# Mutating a nanobody against a winged helix-turn-helix regulator

The target is a winged helix-turn-helix transcriptional regulator from an unclassified Clostridium.

Target sequence: MEYGSMFNKNDYVILEMLIAEECNSPYKSLTKQFIIKQSGFSHVKVQQVLKSFLLVGFVKEGTKDGNNKTYYYTDKGKEHYMQVFEYSNEDIEILVENNKENENNN

Starting nanobody, numbered sequentially along the chain: QVQLVESGGGLVQAGGSLRLSCAASGRTFSRYPMGWFRQAPGKEREFVAAIGLTGGLTYYADSVKGRFTISRDNAKNTVYLQMNSLKPEDTAVYYCAAGRKPSGLYSEERYDYWGQGTQVTVSS

Folding the sequences together gives this model.
């Protein structure tokens, strides 16, 4: 599983938060301070994870809030999150879809 | 088809504690964003708490912050609501809910599956 080699579950909490808050544009974004407060992680942990997500393109910097940088998720980041967690849900949904027979596979 | 079964409700005196559990039945349901909602007699159902897929992202209604804690045990497909410092106004039927979408976790319309509820009664 790819996230187990690059990112751990706690790292994904930060990406999950951006997705849950619908922070998907430069004008819909969260400050590092908000992410620290809401996650309960240390500022060092949050800074490391955001730096890594910026590097791999899961997150981008948004419009500054005063002197504070903000962050939002990219389509790449959302797709990766959904792939990682949809894999677990997909196993469940495959079983559910099989119970619905093979009507449309949608 | 997903079934949610709440347990742990009951009668408790003000200042007391209860722990609610919500188990997903069957092998077809294991990981969804989960929420707790409640409905008091004569009132609309209201959001209480939610927890994301990671288990580390949590949300709380202002009225329960600091008193209630949501957690999940992914191995057991079970979500818990630890309720401390209970007040008479916490009296309600508590509903567990599961959704497929990762956003809007405090909105009941984002939840696709609901339990039948468990009664919590807090006496003064």
């Amino acid at each position: 599983m790819e996230y187990g080699s690059m990112f751990n579950k706690n790292d994904y909490v930060i990406l999950e938060m951006l997705i849950a808050e619908e922070c998907n544009s430069p004008y819909k974004s969260l400050t590092k301070q908000f992410i620290i407060k809401q996650s309960g992680f240390s500022h060092v942990k949050v800074q490391q994870v955001l730096k890594s997500f910026l590097l791999v393109g899961f997150v981008k910097e948004g419009t500054k809030d005063g002197n504070n940088k903000t962050y939002y998720y990219t389509d790449k980041g959302k797709e990766h999150y959904m792939q990682v967690f949809e894999y677990s849900n997909e196993d469940i949904e495959i079983l559910v879809e099989n119970n619905k027979e093979n009507e449309n596979n949608n | 088809q997903v079934q949610l079964v709440e347990s742990g409700g009951g009668l408790v005196q003000a200042g007391g504690s209860l722990r609610l559990s919500c188990a997903a039945s069957g092998r077809t349901f294991s990981r969804y964003p989960m929420g707790w909602f409640r409905q008091a007699p004569g009132k609309e159902r209201e959001f209480v708490a939610a927890i994301g897929l990671t288990g580390g992202l949590t949300y709380y209604a202002d009225s329960v912050k600091g008193r209630f804690t949501i957690s999940r045990d992914n191995a057991k497909n079970t979500v818990y609501l630890q309720m401390n410092s209970l007040k008479p106004e916490d009296t309600a039927v508590y509903y567990c809910a599961a959704g497929r979408k990762p956003s809007g976790l405090y909105s009941e319309e984002r939840y696709d599956y609901w339990g039948q509820g468990t009664q919590v009664t807090v006496s003064s």

Every structure and binding outcome here comes from computation rather than experiment.

## Round 1: S103G

The reference, meaning the best design so far, is at first the starting nanobody. Its CDR3 residue S103 rests against target A20 and E22 and hydrogen-bonds to E22. With S103G, does the binder become less sticky toward the target?

Yes, it is predicted to be far less sticky, and the reference stays. The binder shifts, and G103 only grazes A20 and E22. Losing the hydroxyl that bonds to E22 is the likely cause, and glycine may also loosen the loop.

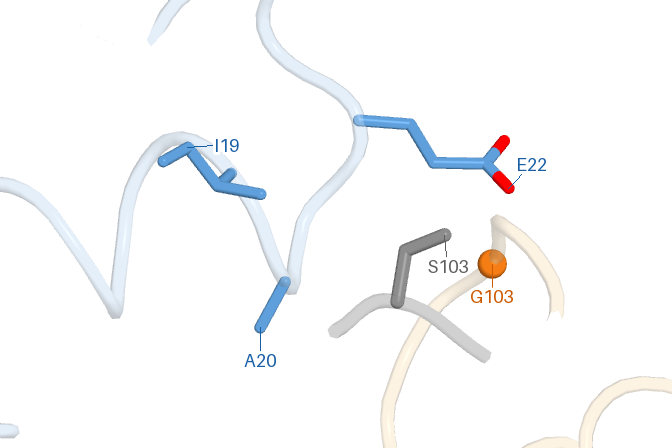
S103G is shown near target I19, A20 and E22, with the old side chain gray, the new residue orange and target residues blue. Each close-up shows one of several predicted models, with close polar atoms joined by dashes; the discussion ignores those that don't recur across predictions.

## Round 2: G52P+S103G

Binder G52, in CDR2, brushes target E16, while binder S103 bonds to target E22. What does G52P+S103G do to affinity?

It lowers predicted affinity sharply, and the pair is dropped. No reliable bound structure emerges. S103G is already damaging alone, so the effect of the proline cannot be separated.

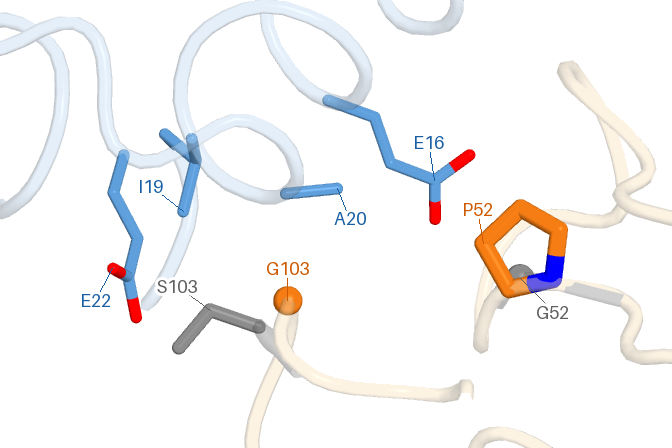
G52P+S103G is overlaid on the reference pose near target E16, I19, A20 and E22.

## Round 3: R31I+R110D

Binder R31, in CDR1, lightly touches target S88 and N89. Binder R110, in CDR3, forms a salt bridge with target E22. How does R31I+R110D alter the interaction?

The modelled interaction is greatly diminished, and neither mutation is kept. The binder's placement becomes uncertain. Aspartate would bring a negative charge toward E22, plausibly turning attraction into repulsion, though R31I may contribute too.

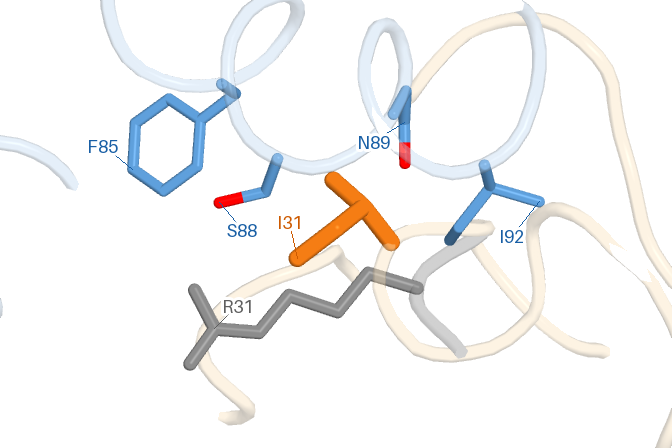
R31I is overlaid on the reference pose near target F85, S88, N89 and I92.

## Round 4: L53G

In CDR2, binder L53 lies against target F85, and its backbone hydrogen-bonds to target E16. Does L53G make the binder less sticky?

Yes, much less sticky in the prediction, so L53 stays. The variant has no dependable binding position. Glycine retains the backbone groups, which suggests that the cost lies in lost hydrophobic contact with F85 or in a floppier loop.

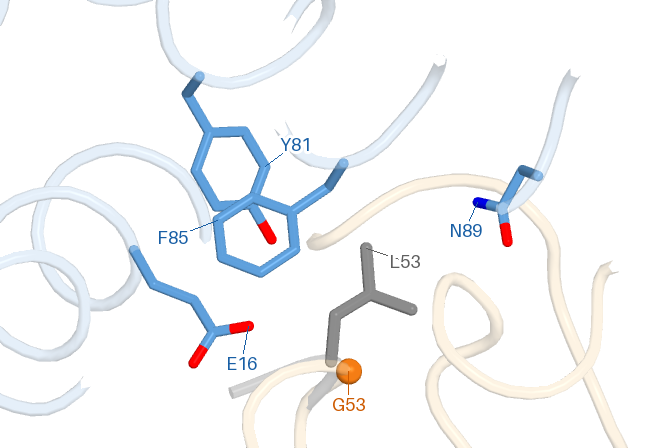
L53G is overlaid on the reference pose near target E16, Y81, F85 and N89.

## Round 5: P102L

Binder P102, in CDR3, sits against target I19 and Y81. What does P102L do to affinity?

It raises predicted affinity, and the variant becomes the reference. L102 keeps both contacts and also reaches target E16 and A20. As the pose adjusts, binder L53 meets target Y81, and binder R31 gains a salt bridge to target E86 and a hydrogen bond to its backbone. Leucine probably fills the largely hydrophobic surface of these helices better, and removing the proline ring may help the loop settle.

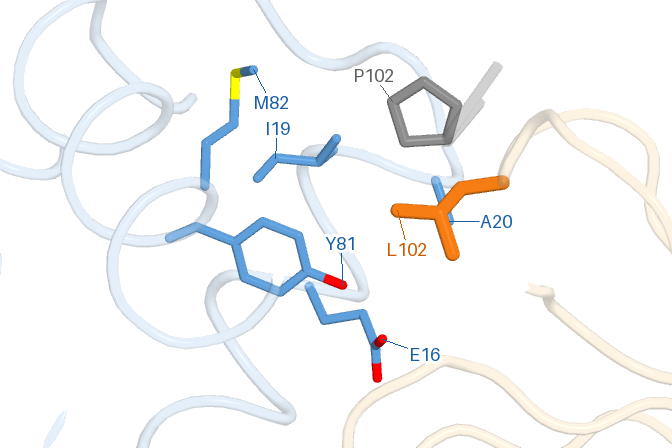
P102L is shown with target E16, I19, A20, Y81 and M82.

## Round 6: T28Q+T54K

Binder T28, in CDR1, has no lasting target contact. Binder T54, in CDR2, nestles among target Y12, V13, E16 and F85, hydrogen-bonds to E16, and makes backbone hydrogen bonds with target K9 and E16. How does T28Q+T54K alter the interaction?

The computed interaction is severely diminished, and the reference stands. The complex cannot be modelled with confidence. Although lysine's charge might suit E16, it is probably too long for this snug site. A contribution from T28Q cannot be excluded.

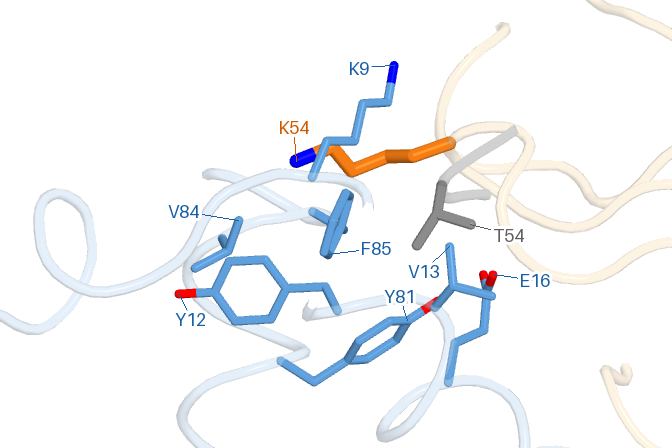
T54K is overlaid on the reference pose near target K9, Y12, V13, E16 and F85.

## Round 7: T58A+R100N

Binder T58, in CDR2, makes a backbone hydrogen bond to target Q38. Binder R100, in CDR3, has no consistent partner on the target. With T58A+R100N, is the binder less sticky?

Yes, it is predicted to be far less sticky, and both mutations are discarded. No trustworthy pose results. The contacts do not explain this, since alanine can make the same backbone bond.

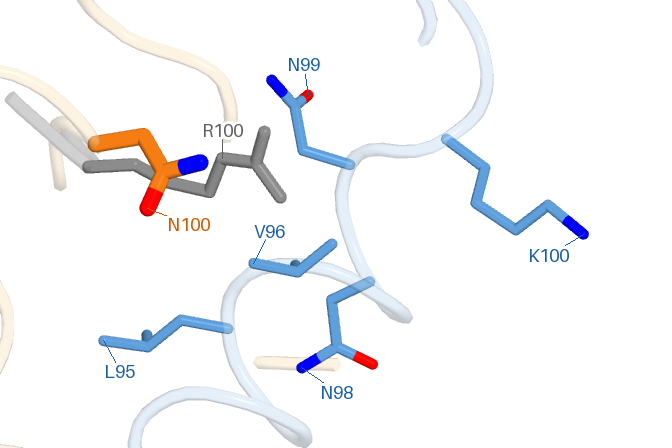
R100N is overlaid on the reference pose near target L95, V96, N98, N99 and K100.

## Round 8: L102F+Y111R

Binder L102 contacts target E16, I19, A20 and Y81, while Y111, also in CDR3, makes no stable contact. What does L102F+Y111R do to affinity?

It lowers computed affinity steeply, so the reference is unchanged. The binding geometry is unresolved. A rigid aromatic ring may be too bulky where leucine fits, but Y111R could equally be responsible.

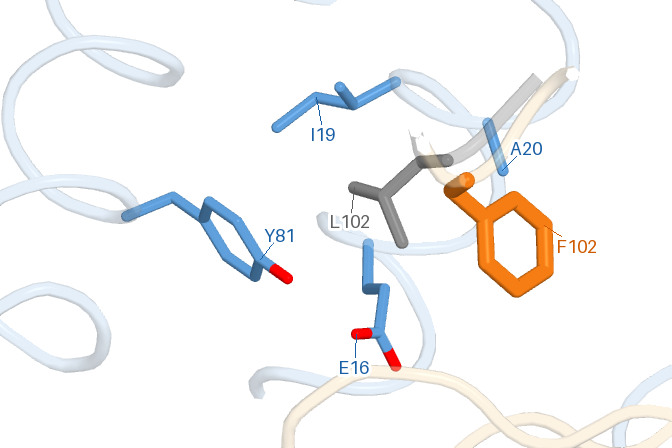
L102F is overlaid on the reference pose near target E16, I19, A20 and Y81.

## Round 9: R31T

Binder R31 now lies along target E86, hydrogen-bonds to its backbone, and forms salt bridges with target E86 and D91. How does R31T alter the interaction?

The predicted interaction is greatly diminished, and R31 is retained. The variant finds no convincing position on the target. Threonine is short and neutral, so it probably cannot replace arginine's reach and charge at this acidic loop.

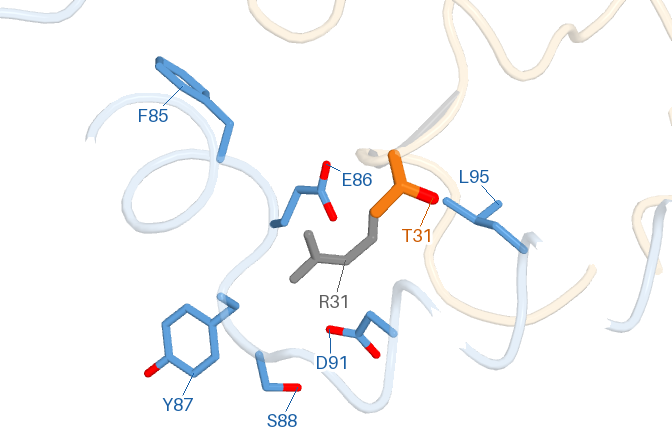
R31T is overlaid on the reference pose near target F85, E86, Y87, S88 and D91.

## Round 10: Y111N

Binder Y111, in CDR3, has no persistent contact with the target. Does Y111N alone make the binder less sticky?

Yes, far less sticky by computation, and the tyrosine stays. The bound arrangement is uncertain, and direct contacts offer no explanation. The aromatic ring may support the shape of CDR3, which would also fit round 8 and is a reason not to blame L102F alone there.

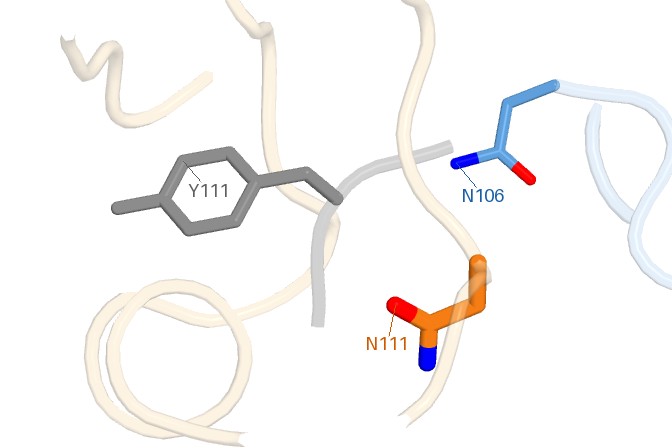
Y111N is overlaid on the reference pose with target N106.

## Round 11: G52P+Y113I

Binder G52 skims target E16, and binder Y113, in CDR3, skims target N99. What does G52P+Y113I do to affinity?

It lowers expected affinity a great deal, and the pair is set aside. No credible complex emerges, and such faint contacts explain little. Proline may distort the backbone leading into binder L53 and T54, consistent with round 2, but neither round isolates it.

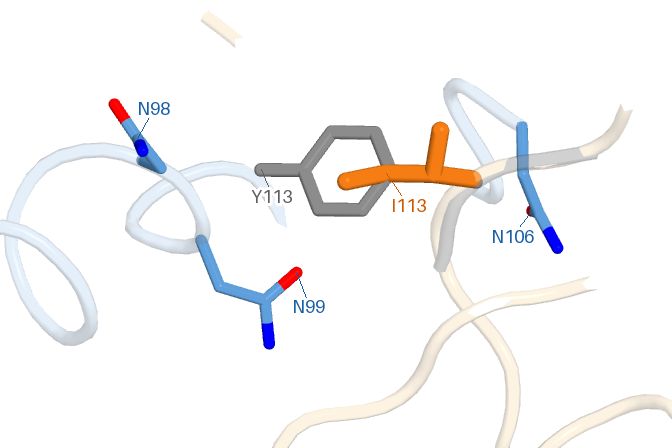
Y113I is overlaid on the reference pose near target N98, N99 and N106.

## Round 12: Y59E+S103A

Binder Y59, in CDR2, hydrogen-bonds to target E21. Binder S103 touches target A20 and E22 and bonds to the latter. How does Y59E+S103A alter the interaction?

The modelled interaction is heavily diminished, and the reference holds. The binder cannot be placed reliably. Both mutations remove a hydroxyl that bonds to a glutamate, and Y59E adds a like charge near E21, so either could account for the loss.

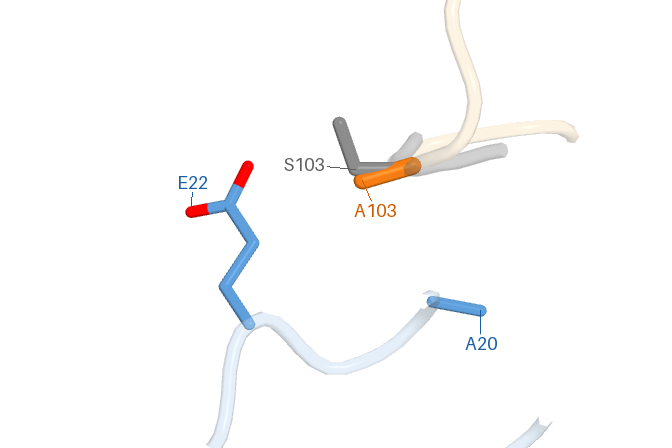
S103A is overlaid on the reference pose near target A20 and E22.

## Round 13: Y32F+D112Q

Binder Y32, in CDR1, makes glancing contact with target L95. Binder D112, in CDR3, has no regular target partner. With Y32F+D112Q, does the binder become less sticky?

No, it is predicted to become stickier, and both mutations join P102L in the reference. The pose moves, with F32 resting on target I94 and Q112 just reaching it. Removing the tyrosine hydroxyl may suit this hydrophobic residue, and removing a negative charge may suit the acidic target. Neither mutation can be credited alone.

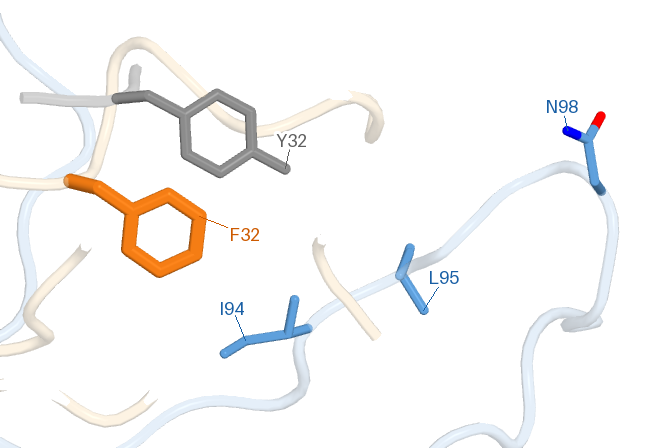
Y32F is shown with target I94, L95 and N98.

## Round 14: S103G

In the new reference, binder S103 still touches target E22 and hydrogen-bonds to it. What does S103G do to affinity in this setting?

It again lowers predicted affinity sharply, and serine stays. This time no well-defined pose is found. The gains elsewhere apparently do not make the bond to E22, or serine's restraint on the loop, dispensable.

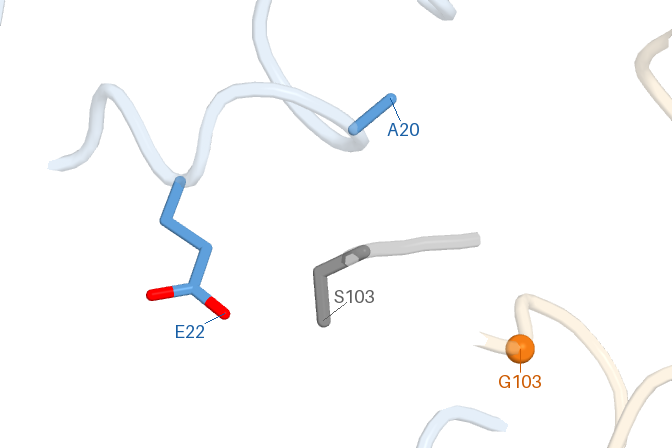
S103G is overlaid on the reference pose near target A20 and E22.

## Round 15: R100N

Binder R100 now leans against target I94. How does R100N alone alter the interaction?

The computed interaction is greatly diminished, so R100 remains. The variant's docking is unreliable. Asparagine may be too short to reach I94, but the mutation is also part of the loss in round 7, when R100 lacks that contact. Arginine's positive charge or a role in shaping CDR3 would fit both rounds.

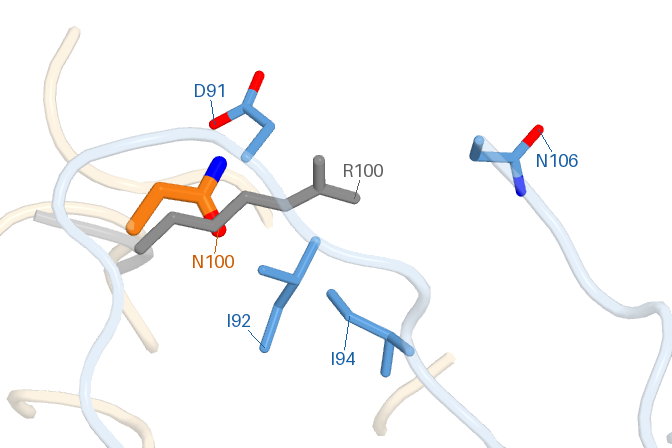
R100N is overlaid on the reference pose near target D91, I92, I94 and N106.

## Round 16: G99A+S103G

Binder G99, in CDR3, makes no sustained target contact, while binder S103 bonds to target E22. Does G99A+S103G make the binder less sticky?

Yes, it is predicted to be less sticky, though the drop is smaller than with S103G alone, and the reference stays. In a shifted pose, A99 brushes target I92, G103 only grazes target A20 and E22, and binder T28 settles against target L95. Comparison with round 14 suggests that G99A partly offsets the loss of serine, perhaps by stiffening CDR3.

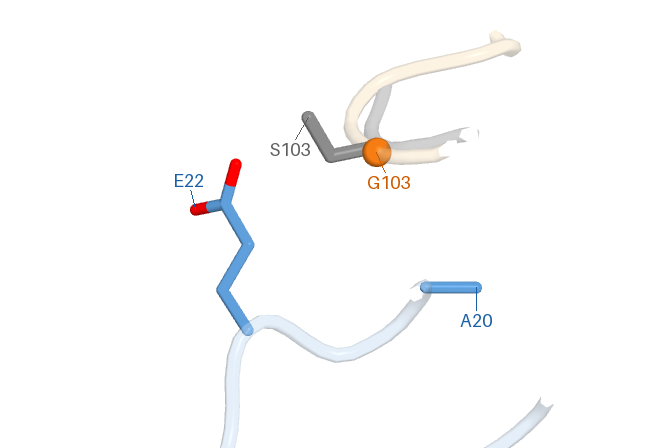
S103G is shown with target A20 and E22.

## The resulting design

The best design overall is P102L+Y32F+D112Q. It is predicted to bind better than the starting nanobody, with moderate confidence in the modelled interface.

Final sequence: QVQLVESGGGLVQAGGSLRLSCAASGRTFSRFPMGWFRQAPGKEREFVAAIGLTGGLTYYADSVKGRFTISRDNAKNTVYLQMNSLKPEDTAVYYCAAGRKLSGLYSEERYQYWGQGTQVTVSS

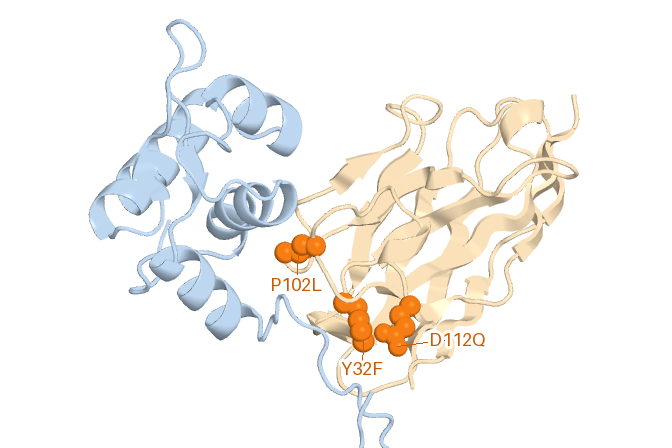
The whole final complex is shown with the target pale blue, the binder pale orange and the side chains changed by P102L+Y32F+D112Q as orange spheres.

## What this target wants from a binder

The predictions favor hydrophobic side chains on the target's helices. Leucine at binder 102 outperforms proline against target I19, A20 and Y81, and binder L53 covers target Y81, F85 and the adjoining loop residue Y87. Nearby, the small binder T54 fits among target Y12, V13, E16 and F85, and binder L57, which is never mutated, contacts target E16 and M17. At target I94, binder F32 and Q112 are favored as a pair, alongside R100.

They also favor positive charges and hydrogen-bond donors facing the target's glutamates: binder R31 for E86, S103 for E22, T54 for E16 and Y59 for E21. Single mutations support R31 and S103, whereas the case for T54 and Y59 rests on contacts and paired mutations.

The predictions disfavor glycine at binder 53 or 103 and shorter, neutral replacements for R31 or R100. With less certainty, they disfavor acidic residues at binder 59 or 110, larger side chains at 54 or 102, and proline at 52. They also favor keeping binder Y111, which shows that a residue without a steady target contact is not necessarily free to change.